The nanobody covered a surface of its target, a macro domain-containing protein from Bacillota, made up of a beta strand, two neighbouring helices and the adjoining loops. All structures and binding outcomes here were predicted, not measured.

Target sequence: MPADVIVNAANTTLLGGGGVDGAIHQAAGPELLEACRKLNGCKTGEAKITEAYNLTNAKYIIHTVGPVYSGAPTDPILLGSCYQKSLDLALAHGCERIAFPSISTGVYGYPLEEAAVVALSATLEWLERHPDAELTISYCCYKPAEREAYEKAFRQCNLIS

Starting nanobody: QVQLQESGGGLVQAGGSLRLSCAASRSINSPYIANWYRQPPGMQRELVATINVDDSTNYADSVKGRFTISRDRARNTVYLQMNSLKPEDTGVYYCNAIVFLIGFLIIINYWGQGTQVTVSS

Predicted structure:
Amino acid sequence: MPADVIVNAANTTLLGGGGVDGAIHQAAGPELLEACRKLNGCKTGEAKITEAYNLTNAKYIIHTVGPVYSGAPTDPILLGSCYQKSLDLALAHGCERIAFPSISTGVYGYPLEEAAVVALSATLEWLERHPDAELTISYCCYKPAEREAYEKAFRQCNLIS
Amino acid sequence: QVQLQESGGGLVQAGGSLRLSCAASRSINSPYIANWYRQPPGMQRELVATINVDDSTNYADSVKGRFTISRDRARNTVYLQMNSLKPEDTGVYYCNAIVFLIGFLIIINYWGQGTQVTVSS
């Protein structure tokens, strides 16, 4: 699915890593790292935006930092903030199509089914508060287990209102 | 791409009724939530009524008992029946659909262009 903005699951330094973050930096080229150095990091639950550089299917990259899962009650709040702060930036930059990875569910250890529910709940809450937004929101799940968790969450969305 | 088209707005005396319709330009074959919002003059758009995927409904307190949201899935049309209209119901009424493309993991948020409702005293 083409997107105006692709969301990167980053760490607090914004200076690259493995997984989605590593793939994005490799595809966007070395100018992305230089732009990220100028941002001076990003706190957990926050988001920052850059150009997409050599990523030809996007105009922007939004870098967000999900929580390292601990089971604390702040974990879903911080994870939800990643989605909502990213949507704020996408709207502010005139974007109509945004693509999210599964944030915090790799080495950060967030259980997949819980994370998918947080992602959808945060998105629907955001849409309710932004009645002028016209967005297509994609959840790009690279692993079969991620896709299964998100499909389950989507089927349960008939209970969200 | 789906386009939403509202109709049924107009000028009506206080105490009167109007029925708004919101037609989709093509079939929505996916689960969706539908909403009616309104924007009173000089104010922000506010939620009026919701019909959920499971057909349960919710209403703003200001319209409970007077407004009814419903839909005809076969015709891809959502309705807002507005009874006992008051001057404070005046505004532009917008149709909104949140569509869940489960197999693609996509949420699409559609808006109509709006229809004017004016309630005179």

Residues were numbered sequentially along each chain, not by an antibody scheme. In the starting model, the binder's CDR3 loop paired with the target strand, its Leu105, Ile107 and Asn109 forming backbone hydrogen bonds with target Tyr139, Ile137 and Leu135. Binder Phe100, Ile102, Leu105 and Ile107 gathered around target Phe154, while framework residues Tyr37, Arg45 and Trp111 met target Pro131. Every mutation was made in the binder, on the best design so far.

The first candidate, isoleucine 98 to tryptophan in CDR3, greatly weakened predicted affinity. The larger ring still lay against target Leu127, but binder Arg45 left target Pro131, and binder Asn109 lost its backbone pairing with target Leu135. In this setting, the added bulk seemed to disturb other contacts without earning new ones.

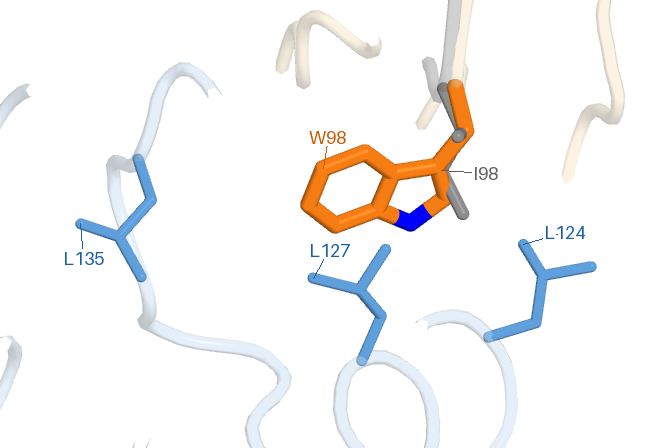
Isoleucine 98 to tryptophan, with the old side chain gray, the new one orange, and target Leu124, Leu127 and Leu135 blue. Here and below, any dashes link polar atoms that lie close in one sampled model; the discussion ignores those that don't recur across predictions.

For asparagine 52 to alanine in CDR2, with isoleucine 98 to arginine and leucine 105 to alanine, the computed binding outcome was a large loss against the starting design. Ala52 gave up a hydrogen bond to target Ser161, while Arg98 added one to the backbone of target Leu127. Ala105 stayed paired with the strand but no longer reached target Cys141, Arg147 or Glu151. Hydrogen bonds also disappeared elsewhere, and no single mutation could be blamed.

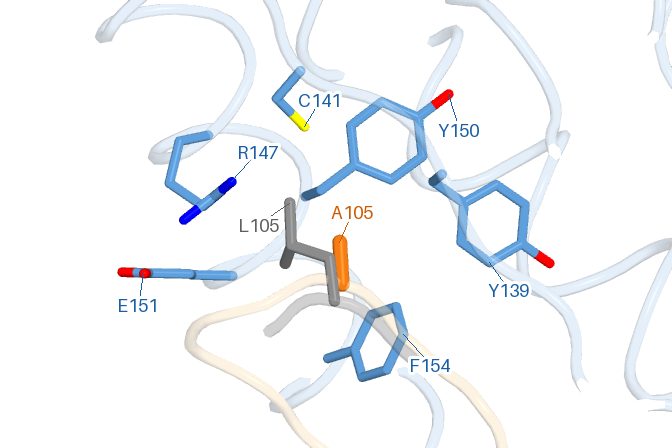
Leucine 105 to alanine, beside target Tyr139, Cys141, Arg147, Tyr150, Glu151 and Phe154.

A candidate carrying isoleucine 33 to valine, leucine 101 to isoleucine and isoleucine 102 to threonine was predicted to associate less readily than the start. Position 33, in CDR1, still had no stable contact, and position 101 only grazed target Phe154. Thr102 kept target Phe154 but exchanged Arg155 for Glu151, while binder Ile98 and Ile106 slipped off target Leu127 and Met1. The smaller, more polar threonine was a plausible cause, though it was not tested alone.

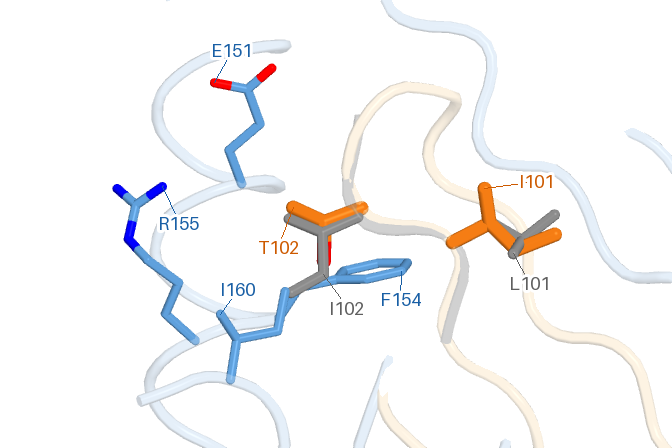
Isoleucine 102 to threonine and leucine 101 to isoleucine, near target Glu151, Phe154 and Arg155.

Leucine 105 to glutamine with isoleucine 106 to valine lowered modelled affinity. Gln105 hydrogen-bonded to target Glu151 but stopped touching Arg147 and Phe154, and the shorter Val106 kept target Ser138 while losing Met1. The new polar bond apparently did not repay the lost packing.

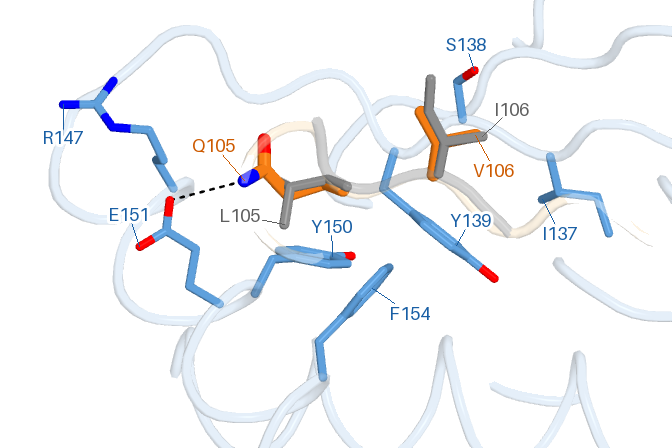
Leucine 105 to glutamine and isoleucine 106 to valine, with target Ser138, Tyr139, Glu151 and Phe154.

The predicted binding outcome for leucine 101 to glutamine was a wash, and the starting design stayed. Either side chain merely brushed target Phe154, which probably explained why a polar residue was tolerated at this CDR3 position.

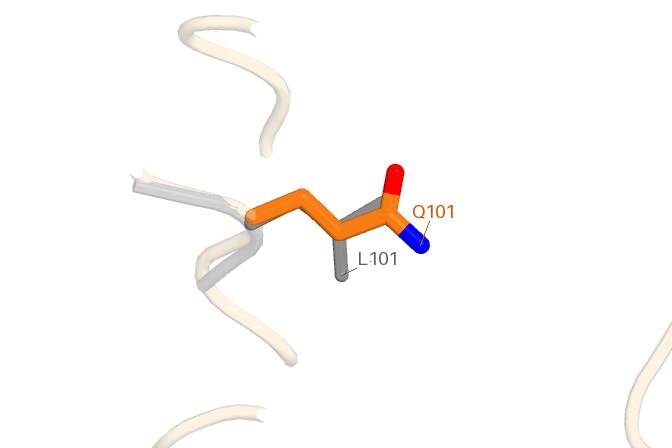
Leucine 101 to glutamine, with no target residue near enough to draw.

With isoleucine 108 to leucine, the nanobody was expected to associate about as readily as before. Leu108 settled against Thr136 on the target strand, which isoleucine had only skimmed. Binder Arg45 and Asn109, however, lost their hydrogen bonds to target Pro131 and Leu135, perhaps cancelling the benefit. The candidate was not kept.

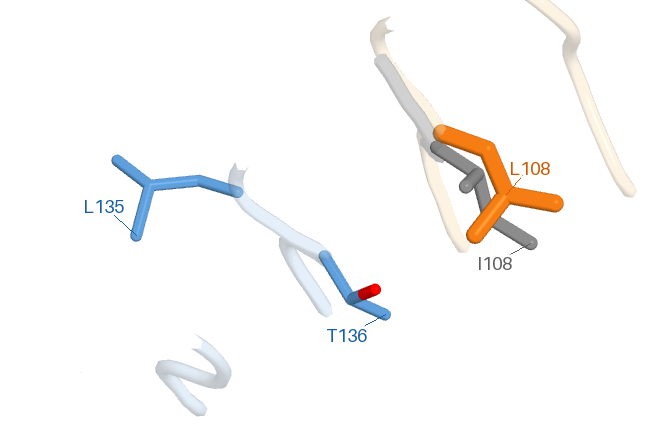
Isoleucine 108 to leucine, alongside target Leu135 and Thr136.

Isoleucine 98 to asparagine with phenylalanine 100 to tyrosine sharply reduced predicted affinity. The original side chains had covered target Leu127, Leu124, Phe154 and Cys157. The mutant could not be placed reliably on the target, so its contacts were unknown, and a mismatch between polar groups and this greasy patch remained an inference.

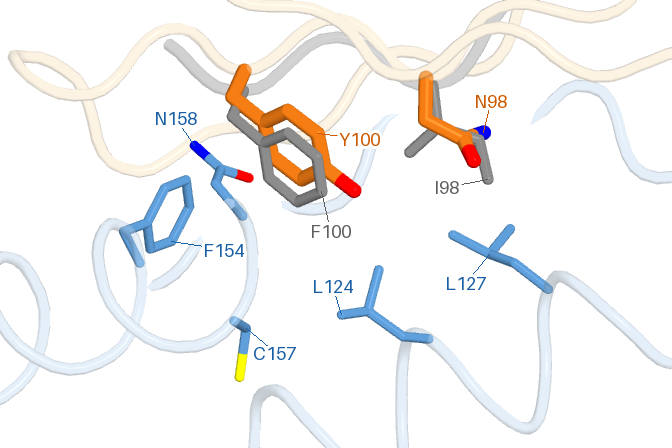
Phenylalanine 100 to tyrosine and isoleucine 98 to asparagine, with target Leu124, Leu127, Phe154 and Cys157.

For phenylalanine 100 to tyrosine alone, the modelled binding outcome was also a large loss relative to the start. Tyr100 kept target Leu124 but traded Phe154 and Cys157 for Asn158. Binder Ile98 and Arg45 also lost their packing against target Leu127 and Pro131. The added hydroxyl appeared to fit poorly in the ring's nonpolar seat.

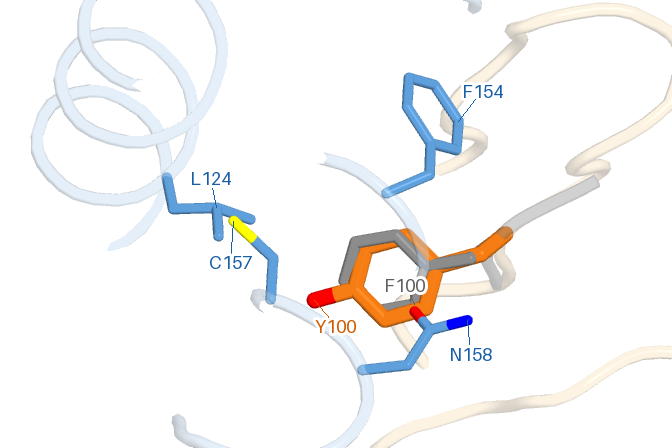
Phenylalanine 100 to tyrosine, among target Leu124, Phe154, Cys157 and Asn158.

The isoleucine 102 to proline candidate was computed to associate less readily than the best design so far. Proline retained target Phe154 but, like threonine earlier, missed Arg155. This suggested that isoleucine's reach along the helix mattered, although proline's rigid backbone may have contributed.

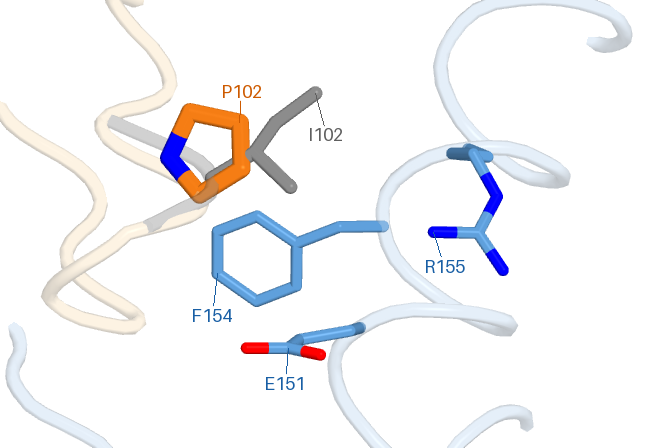
Isoleucine 102 to proline, next to target Glu151, Phe154 and Arg155.

Together, isoleucine 33 to phenylalanine, isoleucine 107 to valine and asparagine 109 to leucine greatly weakened expected affinity. Phe33 reached target Ser161, but Val107 lost target Tyr139. Leu109 rested on target Leu127 and Ala133 without the former hydrogen bonds to Ala133 and Leu135. A poorer fit along the strand was a likely explanation, with each mutation's share unresolved.

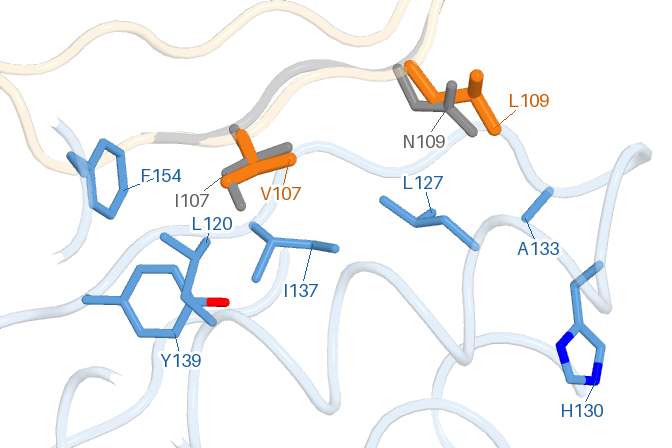
Isoleucine 107 to valine and asparagine 109 to leucine, with target Leu127, Ala133, Ile137, Tyr139 and Phe154.

Against the start, isoleucine 108 to proline came out as a large loss in predicted binding. Pro108 hardly met target Thr136, its neighbour Asn109 came unpaired from target Leu135, and binder Arg45 left target Pro131. Leucine here had shed the same hydrogen bonds without penalty, so proline's poor suitability for a beta strand probably mattered beyond those bonds.

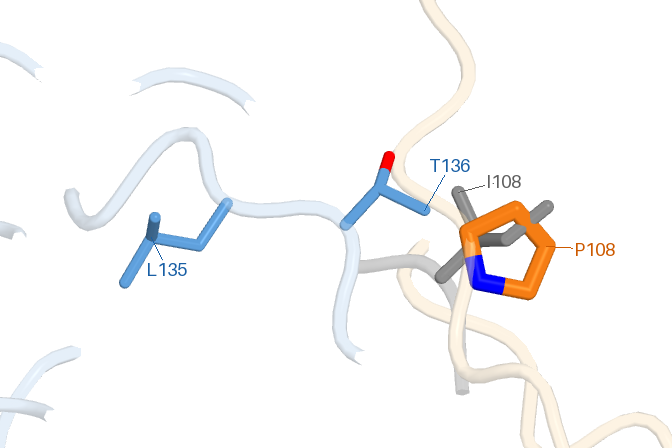
Isoleucine 108 to proline, opposite target Leu135 and Thr136.

The asparagine 52 to phenylalanine candidate was predicted to associate about as readily as the starting design, which remained the best so far. Phe52 lost target Ser161 and found no lasting partner. The hydrogen bond from binder Arg45 to target Pro131 also went, as did the contact of binder Ile106 with target Met1. These peripheral interactions seemed dispensable.

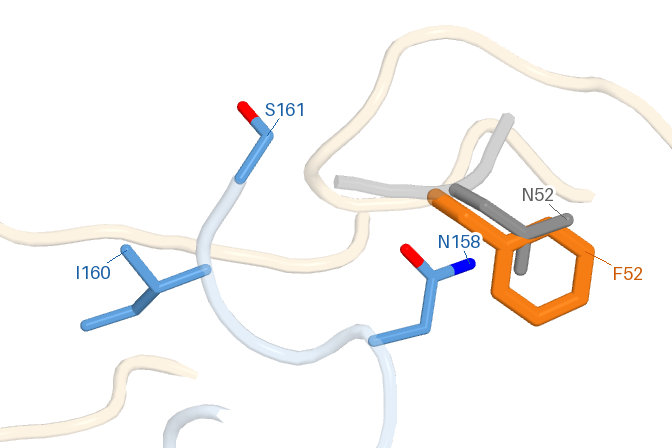
Asparagine 52 to phenylalanine, near target Asn158, Ile160 and Ser161.

Proline 31 to aspartate, isoleucine 98 to tryptophan and isoleucine 108 to leucine jointly improved predicted affinity, and all were carried forward. Trp98 now spread across target Leu124, Leu127, Glu128 and Leu159, and Leu108 met target Thr136. Binder Thr50 and Asn52 gained contacts around target Asn158 and Leu159, although binder Asn109 and Trp111 lost hydrogen bonds. Alone, the tryptophan had done badly and the leucine had been neutral, so the ring's fit seemed to depend on its surroundings. Asp31, in CDR1, had no stable target contact, leaving its role unexplained.

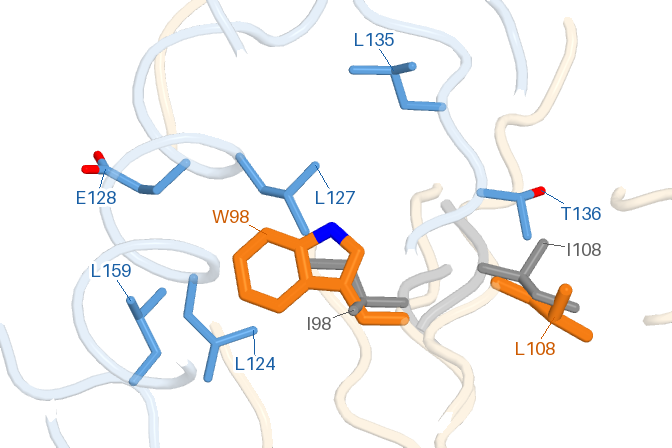
Isoleucine 98 to tryptophan and isoleucine 108 to leucine, with target Leu124, Leu127, Glu128, Thr136 and Leu159.

For glycine 103 to glutamate with asparagine 109 to alanine, the computed binding outcome was a gain over that new design, and both were kept. Glu103 made the same backbone hydrogen bond to target Arg147 as glycine had. Ala109 gave up the bond to target Ala133 but restored backbone pairing with Leu135, perhaps because its small side chain let the strands close. Elsewhere, binder Asn96 bonded to target Pro131 and binder Trp111 reached target Asp132, while binder Arg45 lost Pro131 and CDR2 shifted its contacts. Neither mutation was tested separately.

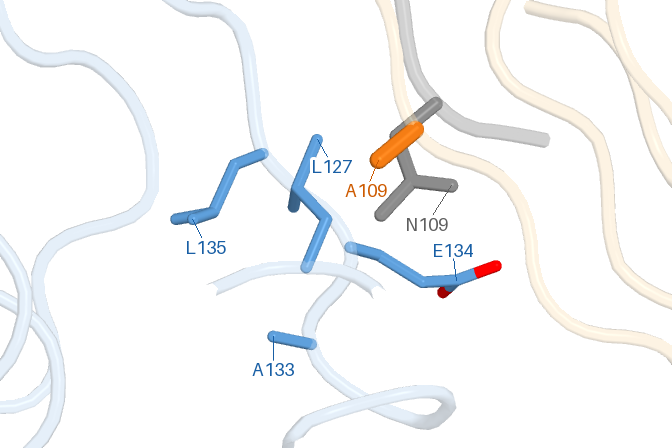
Asparagine 109 to alanine, beside target Leu127, Ala133, Glu134 and Leu135.

With asparagine 96 to serine, at the base of CDR3, the nanobody was modelled to associate more readily than the best design so far, and the mutation was retained. Serine dropped the hydrogen bond to the backbone of target Pro131 and scarcely touched that residue, while binder Arg45 returned to lie against it. The smaller side chain may have made room for the framework.

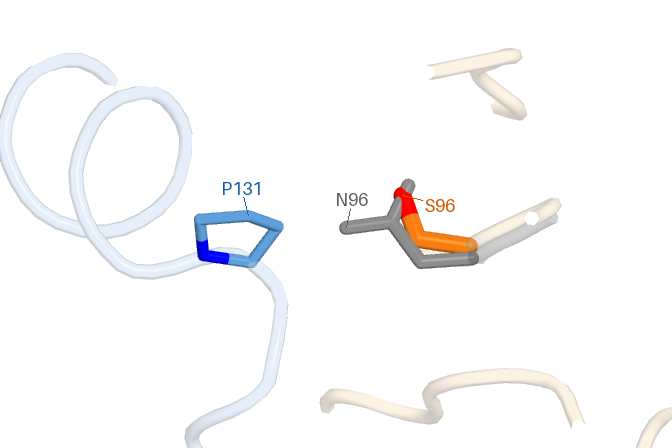
Asparagine 96 to serine, next to target Pro131.

That candidate was the best overall, with a confidently modelled interface and far better predicted binding than the start. It carried Asp31, Ser96, Trp98, Glu103, Leu108 and Ala109.

Final nanobody: QVQLQESGGGLVQAGGSLRLSCAASRSINSDYIANWYRQPPGMQRELVATINVDDSTNYADSVKGRFTISRDRARNTVYLQMNSLKPEDTGVYYCSAWVFLIEFLIILAYWGQGTQVTVSS

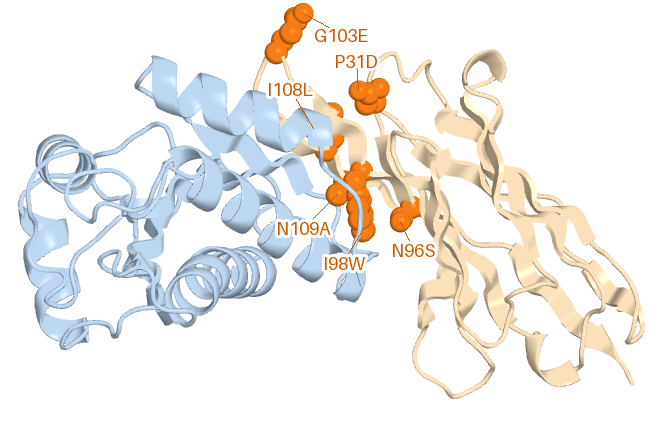
The whole final complex, with the target pale blue, the binder pale orange and the side chains that differ from the start as orange spheres.

The predictions favored a CDR3 that paired with the target strand through positions 105, 107 and 109 and surrounded target Phe154 with hydrophobic Phe100, Ile102, Leu105 and Ile107. They favored tryptophan at 98, over target Leu124, Leu127 and Glu128, only in the company of Asp31 and Leu108. Small side chains at 96 and 109 suited that background, where framework Tyr37, Arg45 and Trp111 enclosed target Pro131 and binder Arg45 formed a salt bridge with target Asp132. Binder positions 52 and 101 tolerated the single mutations tried. The predictions disfavored a hydroxyl on the ring at 100, proline at 102 or 108 and, on the weaker evidence of combined mutations, polar residues at 98 and smaller or more polar side chains around target Phe154.